A protein surface that mixes exposed hydrocarbon with charged groups poses two problems at once: a binder has to shield the nonpolar part from water while leaving the charges either solvated or paired. The site here, a mostly helical patch on a RimJ/RimL family protein N-acetyltransferase from Alphaproteobacteria, was of this kind. All structures and binding effects described here were computed, so they are plausible estimates rather than measurements.

Target sequence: MHRSAEIIVTPRLILRSLASADIQVLYDHVLSDAAVMAAALFGGPMSFSQSIRFIDRSFDNGSGKRGLGVLVERDTQQVVGFAGLLQCAALGKPDFELGFVLRRSAWGRGYATEIGRGQLHYGFHVLGLPRILALASPKNNASIAVLKKIGMDFHSNVLDAQRGDRLVYAARRPL

Starting minibinder, 78 residues: SELARLGRMMFRHGFSAEIVFEVLVDSYRELIGEPSPEMVEELKAFIEKMGKLYPLMSDEEWDRMFDEEFERIMRKYR

Backbone model:
């Protein structure tokens, strides 16, 4: 019996490792979608080749380690996006940033807030991280609102070589 | 190499050799350039062979063979 490793479980969502069938779904509904990708990674959609390289480089391919995973709605088993804790050097030292990208049909349902909280809990209490960052485009008011809702505070602005101007939000592990 | 790892990842996930060829050429355009029809035929045959070998050898052995043959082809058509 082969099962993808569950990384984070929330009331409505599962974050799990990538399975082969997810690649096409992520491309079709997330990585190739201009609206979904506008401020997230390139500021625009990915070609199929770009998507394969991104998945290869950034996803946890069954290791159970840090990296991106596939975000799934528990009740339907539908892939609704991806999320994860990635290594981040935006502040000049080793950190981790949380990220989440949801397909359009999953917007407006509180899923970003839900997995954002799940990632903070996982990073602080399972991985033992002293702080967690999140980078958002100054233009992405929806993402900024989520970061504030999950308890992250504005830290600084940075210029990301690949993503351009970014606001850095941070949260520290609770006492 | 990174090319070998990407190709191996795609074969692990069940992609055909034709799709693997297309992704590798597109992803590494700077290295491969605009291959001639002859080079395309040789690259396709090479990728197809590597796909058939994927289940028969270790990751390390596969990557070494991939890198050696890829370098040979690049040198031949430079």
């Amino acid at each position: 019996m082969h099962r993808s490793a569950e990384i984070i479980v929330t009331p409505r969502l599962i974050l799990r490792s990538l399975a082969s069938a997810d690649i096409q779904v992520l491309y079709d509904h997330v990585l190739s979608d201009a609206a979904v990708m506008a401020a997230a990674l390139f500021g625009g959609p990915m070609s199929f080749s770009q998507s394969i390289r991104f998945i290869d480089r950034s996803f946890d391919n069954g290791s159970g380690k840090r990296g991106l995973g596939v975000l799934v709605e528990r009740d339907t088993q539908q892939v609704v996006g991806f999320a994860g804790l990635l290594q981040c050097a935006a502040l000049g030292k080793p950190d981790f940033e949380l990220g989440f990208v949801l397909r359009r049909s999953a917007w407006g349902r509180g899923y970003a807030t839900e997995i954002g909280r799940g990632q903070l809990h996982y990073g602080f209490h399972v991985l033992g991280l002293p702080r967690i960052l999140a980078l958002a485009s100054p233009k992405n008011n929806a993402s900024i609102a989520v970061l504030k809702k999950i308890g992250m505070d504005f830290h600084s602005n940075v210029l990301d070589a690949q993503r351009g101007d970014r606001l850095v939000y941070a949260a520290r592990r609770p006492l | 190499s990174e090319l070998a790892r990407l190709g191996r990842m795609m074969f692990r996930h069940g992609f055909s050799a034709e799709i693997v060829f297309e992704v590798l050429v597109d992803s590494y355009r700077e290295l491969i350039g605009e291959p001639s029809p002859e080079m395309v035929e040789e690259l396709k045959a090479f990728i197809e062979k590597m796909g058939k070998l994927y289940p028969l050898m270790s990751d390390e052995e596969w990557d070494r063979m991939f890198d050696e043959e890829f370098e040979r082809i690049m040198r031949k058509y430079r």

The binder met the site with its first two helices and the loop between them. These covered the target's nonpolar Ile23, Phe48 and Ile52 and reached its polar Ser20, Ser49, Arg53 and Asp56. Each variant was made from the template, meaning the best design up to that point.

The first variant carried arginine in place of Lys44, a residue on binder helix 3 with no steady contact to the target. Predicted binding was essentially unchanged, and the starting design remained the template. The arginine kept the positive charge and also stayed clear of the target. Elsewhere, binder Glu30 formed a salt bridge with target Arg53, to no evident benefit.

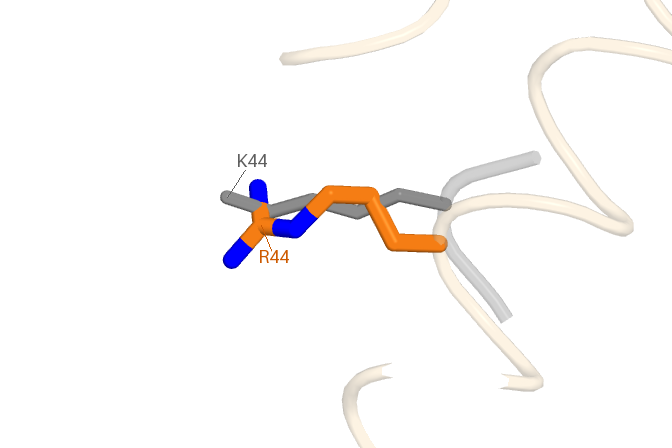
Arginine (new, orange) in place of binder Lys44 (old, gray), with no target residue (blue in other close-ups) near enough to draw. Here and below, any dashes link polar atoms that lie close in one sampled model; the description keeps to bonds found in a majority of the models.

Tryptophan was next put in place of Ser27 on helix 2, which lay against target Arg53 and shared a backbone hydrogen bond with it. This was predicted to destabilize the complex severely. No reliable bound arrangement emerged, probably because the indole ring was too large for a spot so close to the target.

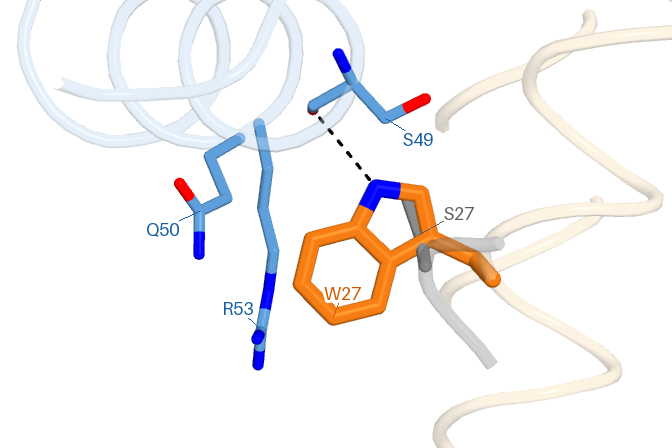
Tryptophan in place of binder Ser27, with target Ser49, Gln50 and Arg53.

Another variant had valine in place of Ser27, the same neighbour of target Arg53, and leucine in place of Phe70, which sat on helix 4 without a lasting target contact. Predicted binding was stronger, and both substitutions entered the template. Val27 rested on target Arg53 without the hydrogen bond, and binder Glu2 and Glu30 both formed salt bridges to that arginine. Packing was lost between binder Phe15 and target Ile52, and between binder Asp26 and target Ser49. A compact nonpolar group may have suited the arginine's hydrocarbon stem, although Leu70, still off the interface, could have contributed indirectly.

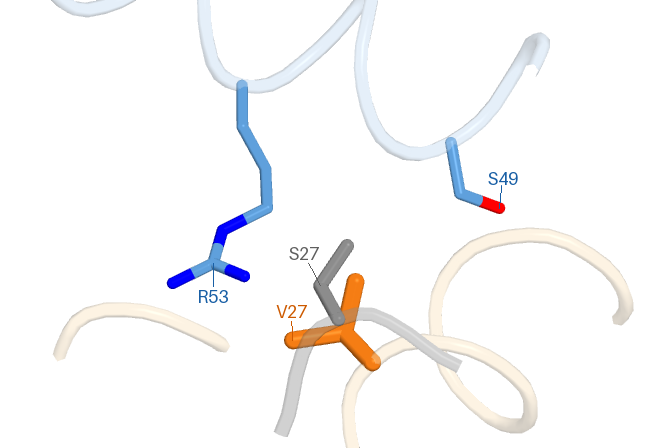
Valine in place of binder Ser27, beside target Ser49 and Arg53.

On helix 1, tyrosine in place of Leu6 was combined with serine in place of Arg12. The leucine had nestled among target Ile52, Arg53 and Asp56, whereas the arginine only grazed target Ser20. Predicted binding became far weaker, and the binder could not be placed with confidence. Crowding by the tyrosine ring was a plausible cause, but the two substitutions were not tested separately.

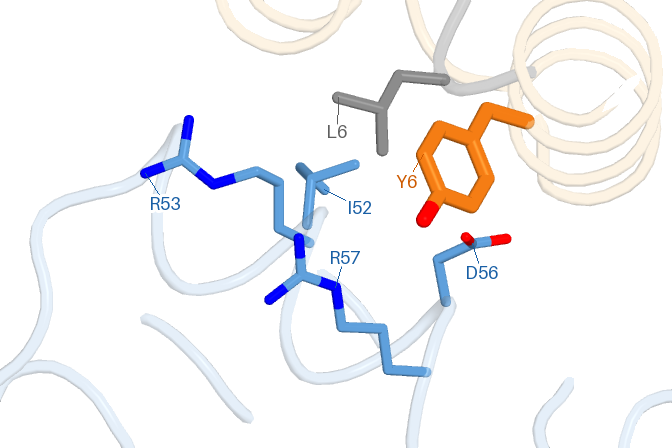
Tyrosine in place of binder Leu6, with target Ile52, Arg53, Asp56 and Arg57.

Lysine in place of Arg5 came together with leucine in place of His13, both on helix 1. Arg5 had formed a salt bridge with target Asp56, while His13 hydrogen-bonded to target Ser20 and leaned on both it and target Ile23. The pair was predicted to destabilize the complex greatly, leaving its geometry uncertain. Leucine's side chain cannot hydrogen-bond and lysine has less reach than arginine, so either polar link might have been lost.

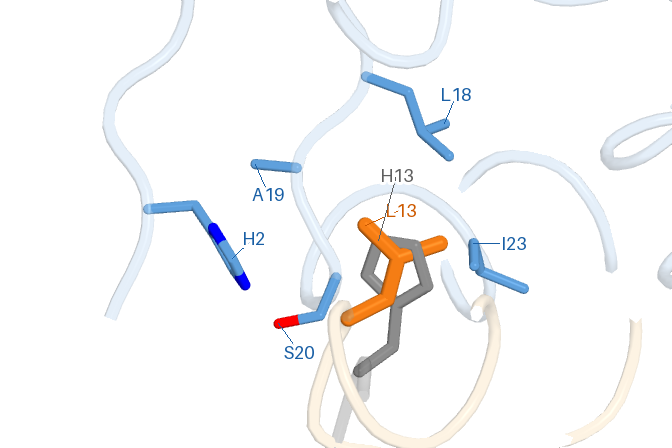
Leucine in place of binder His13, near target Leu18, Ser20 and Ile23.

Threonine in place of Asp26 altered the helix 2 residue that hydrogen-bonded to target Ser49. This substitution alone made predicted binding much weaker, with no dependable pose. Threonine can form hydrogen bonds too, but its short, branched, neutral side chain presumably could not engage the serine as the carboxylate had.

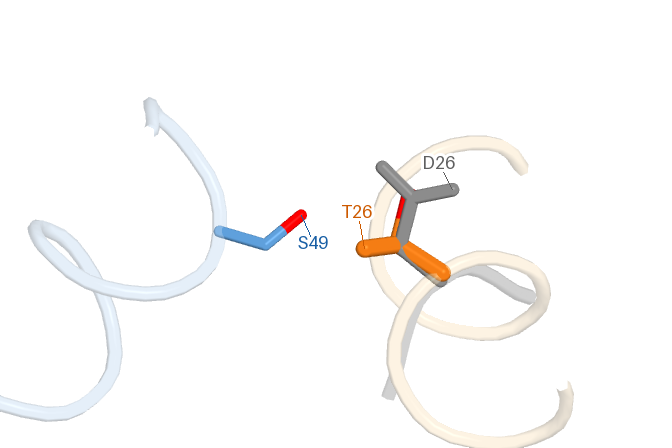
Threonine in place of binder Asp26, overlaid on the earlier design's pose beside target Ser49.

Phenylalanine in place of Leu6 was then paired with lysine in place of Arg12, changing the contact with target Ile52, Arg53 and Asp56 and the glancing one with target Ser20. A large destabilization was predicted, and no trustworthy interface remained. Since position 12 kept its charge this time, suspicion fell on the aromatic bulk at position 6, though a specific need for Arg12 was not excluded.

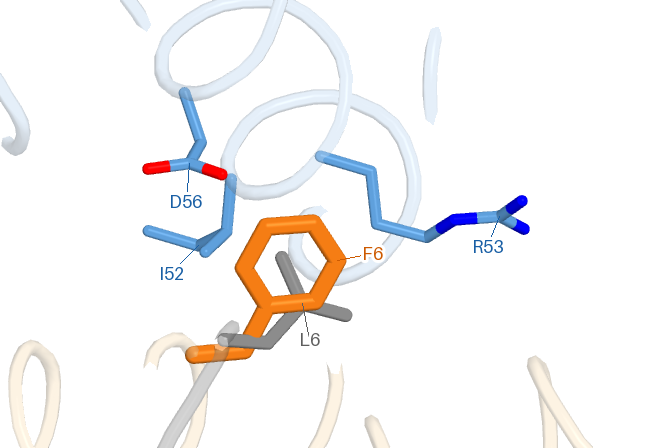
Phenylalanine in place of binder Leu6, among target Ile52, Arg53 and Asp56.

The next variant had tyrosine in place of both His13, the partner of target Ser20 and Ile23, and Glu30, the helix 2 residue bridged to target Arg53. Predicted binding was far weaker, and the binder found no well-defined position. The larger ring may have missed histidine's hydrogen-bond geometry, the lost negative charge may have mattered, or both.

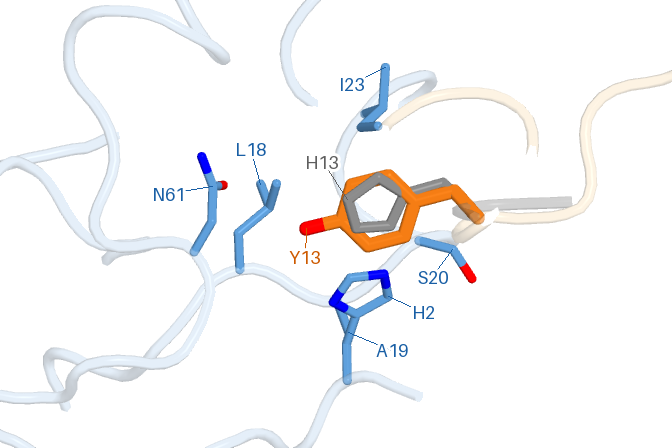
Tyrosine in place of binder His13, with target residues including Leu18, Ser20 and Ile23.

Alanine in place of Leu6 shortened the side chain lying against target Ile52, Arg53 and Asp56. Predicted binding was weaker. Ala6 only brushed target Ile52 and Asp56, binder Glu2 lost its salt bridge to target Arg53, and binder Val23 lost contact with target Ile52. Leucine apparently filled a space that alanine left partly empty and that aromatic rings may have overfilled.

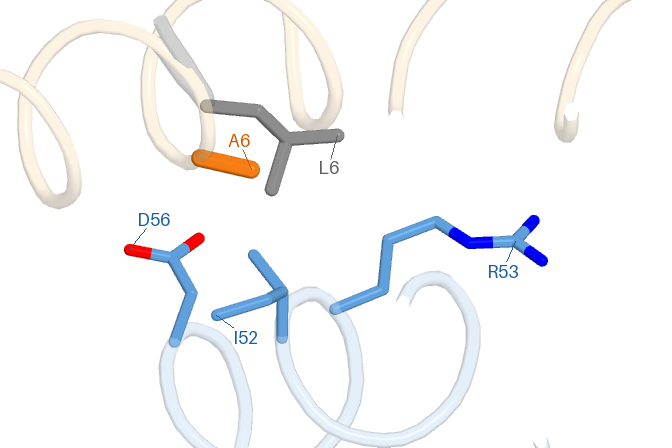
Alanine in place of binder Leu6, facing target Ile52, Arg53 and Asp56.

Aspartate in place of Glu2 and isoleucine in place of Met9 were tried together on helix 1. The glutamate had paired with target Arg53, and the methionine had lain across target Ile52 and Asp56. Together they were predicted to destabilize the complex sharply, and no contacts could be assigned reliably. Each substitution preserved chemical class, which suggested a problem of shape, either aspartate's shorter reach or isoleucine's branching near the backbone.

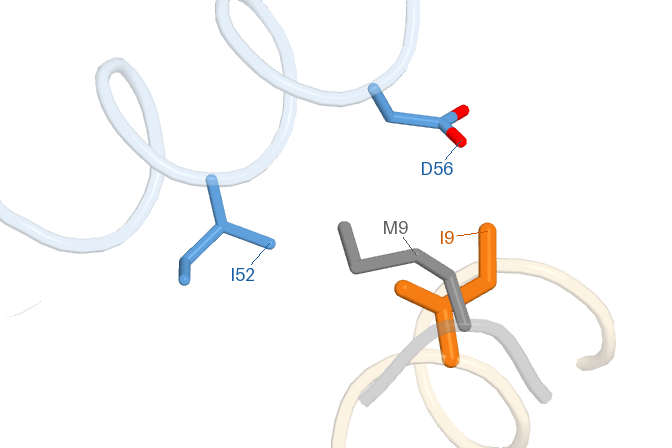
Isoleucine in place of binder Met9, next to target Ile52 and Asp56.

Alanine in place of Met9, that same neighbour of target Ile52 and Asp56, was accompanied by tyrosine in place of Phe15, the loop residue covering target Ile23 and Phe48. The result was weaker predicted binding. Ala9 retained only a faint touch on target Asp56. Tyr15 kept both ring contacts and added target Ile52, and binder Asp26 again packed against target Ser49. Losing methionine's surface probably outweighed these gains, although the new hydroxyl could have carried its own cost.

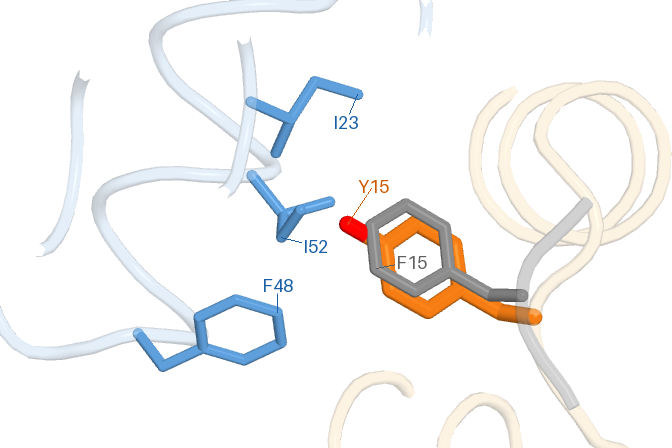
Tyrosine in place of binder Phe15, with target Ile23, Phe48 and Ile52.

On helix 2, histidine went in place of Val23 and asparagine in place of Glu30. Valine had fitted against target Phe48, Ser49 and Ile52, and glutamate had bridged to target Arg53. Predicted binding was much weaker, without a credible bound structure. A larger, polar ring likely suited the valine's mostly nonpolar surroundings poorly, and neutral asparagine could not supply a salt bridge.

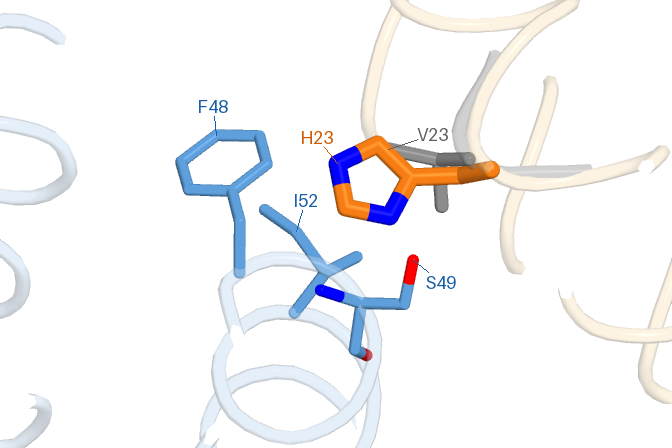
Histidine in place of binder Val23, laid onto the earlier design's pose with target Phe48, Ser49 and Ile52.

Valine in place of Glu2 and glutamate in place of Val23 exchanged two side chains, the first paired with target Arg53 and the second seated on target Phe48, Ser49 and Ile52. The exchange was predicted to be strongly destabilizing, and the binder's placement became uncertain. Burying a carboxylate against hydrocarbon is costly and offered a likely explanation, alongside removal of the charge at position 2.

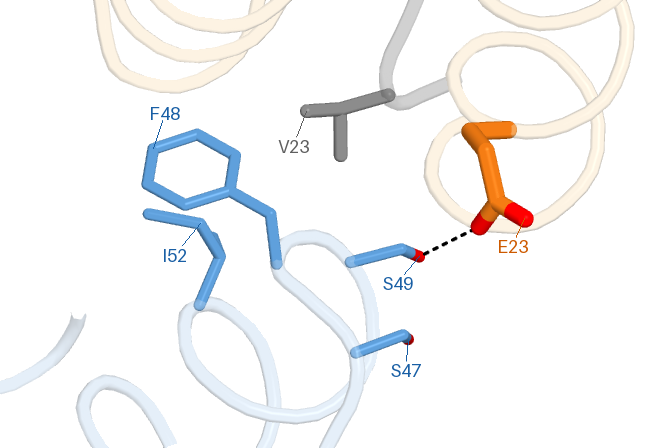
Glutamate in place of binder Val23, near target Ser47, Phe48, Ser49 and Ile52.

Lysine in place of Ile19 changed a helix 2 residue that had scarcely reached target Phe48. The substitution was predicted to stabilize the complex and was carried into the template. Lys19 lay against that ring, and binder Asp26 regained its packing on target Ser49. Lysine's long hydrocarbon stem could plausibly cover the aromatic surface while its charged tip stayed in water.

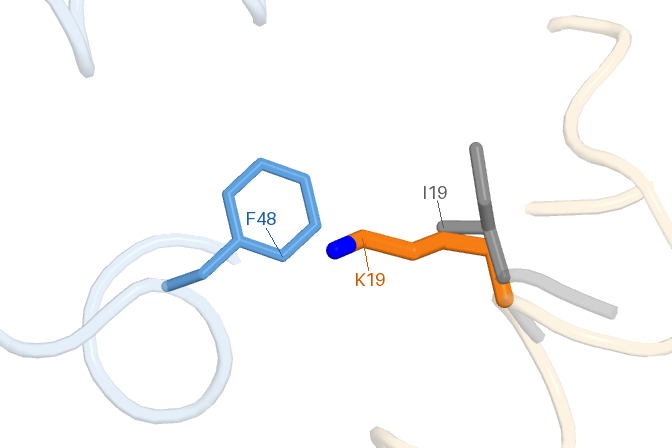
Lysine in place of binder Ile19, beside target Phe48.

Serine in place of Asp59 and phenylalanine in place of Trp62 both fell on helix 4, where neither original residue touched the target consistently. Predicted binding grew stronger, and this variant became the template. The new residues also stayed off the interface, although binder Phe15 recovered its contact with target Ile52. Direct contacts did not explain the gain; either substitution might have adjusted how the binder's helices sat together.

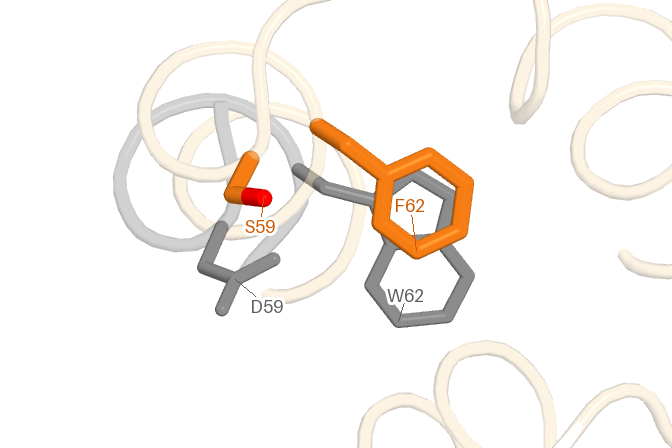
Serine and phenylalanine in place of binder Asp59 and Trp62, with the old binder laid onto the new pose and no target residue near enough to draw.

Arginine in place of Lys19, which rested on target Phe48, was combined with asparagine in place of Asp26, which packed against and hydrogen-bonded to target Ser49. Predicted binding was far weaker. Arg19 still lay on the target's ring, but Asn26 lost the hydrogen bond and hardly met the serine. Together with the earlier threonine result, this pointed to a need for the carboxylate, without ruling out a cost from arginine.

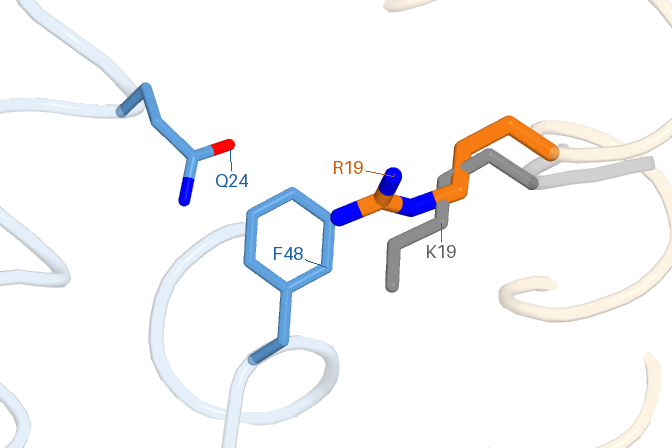
Arginine in place of binder Lys19, with target Gln24 and Phe48.

Histidine in place of Val23 returned, now with glutamine in place of Glu30, again altering the contacts with target Phe48, Ser49 and Ile52 and the salt bridge to target Arg53. The combination was predicted to destabilize the complex heavily and gave no settled pose. Keeping glutamate's length at position 30 was evidently insufficient, but the effects of the histidine and the missing charge remained entangled.

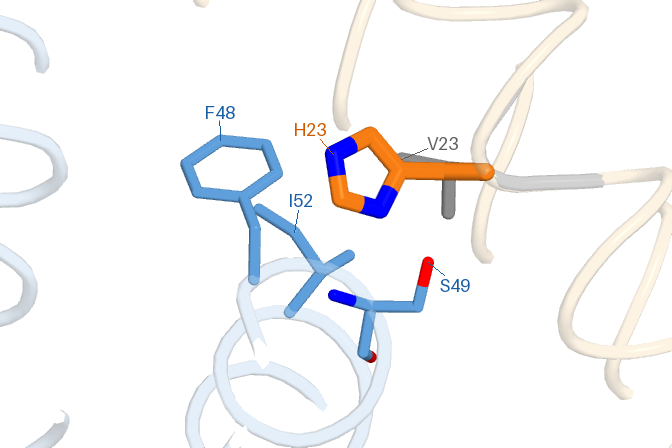
Histidine in place of binder Val23, superimposed on the earlier design's pose near target Phe48, Ser49 and Ile52.

The best design overall therefore carried Lys19, Val27, Ser59, Phe62 and Leu70. Its predicted binding was far stronger than that of the starting design, and its interface was modelled with confidence.

Final sequence: SELARLGRMMFRHGFSAEKVFEVLVDVYRELIGEPSPEMVEELKAFIEKMGKLYPLMSSEEFDRMFDEELERIMRKYR

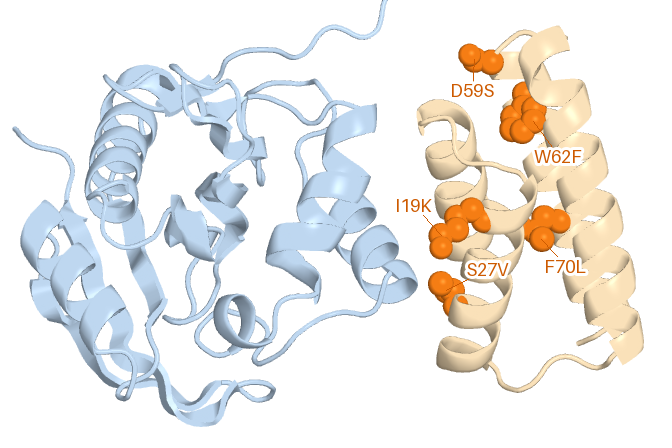
The whole final complex, with the target pale blue, the binder pale orange and the side chains that differ from the start as orange spheres.

Against this target, the predictions favored a closely fitted nonpolar centre: binder Leu6, Met10, Phe15 and Val23 around target Ile52, with Met9 alongside and Phe15 also covering target Ile23 and Phe48. They preferred a long lysine at binder position 19 over target Phe48, and accommodated a compact valine at position 27 against target Arg53. Around this centre, the favored design matched polar partners, with binder His13 at target Ser20, binder Asp26 at target Ser49, binder Arg5 at target Asp56, and binder Glu2 and Glu30 at target Arg53.

The clearest things to avoid in the binder, each tested alone, were tryptophan at position 27, threonine at 26 and alanine at 6. With less certainty, because the substitutions came in pairs, the predictions also disfavored aromatic rings at 6, polar or charged groups at 23, asparagine at 26, replacement of Met9 or His13, and shortening or neutralizing the side chains that formed salt bridges.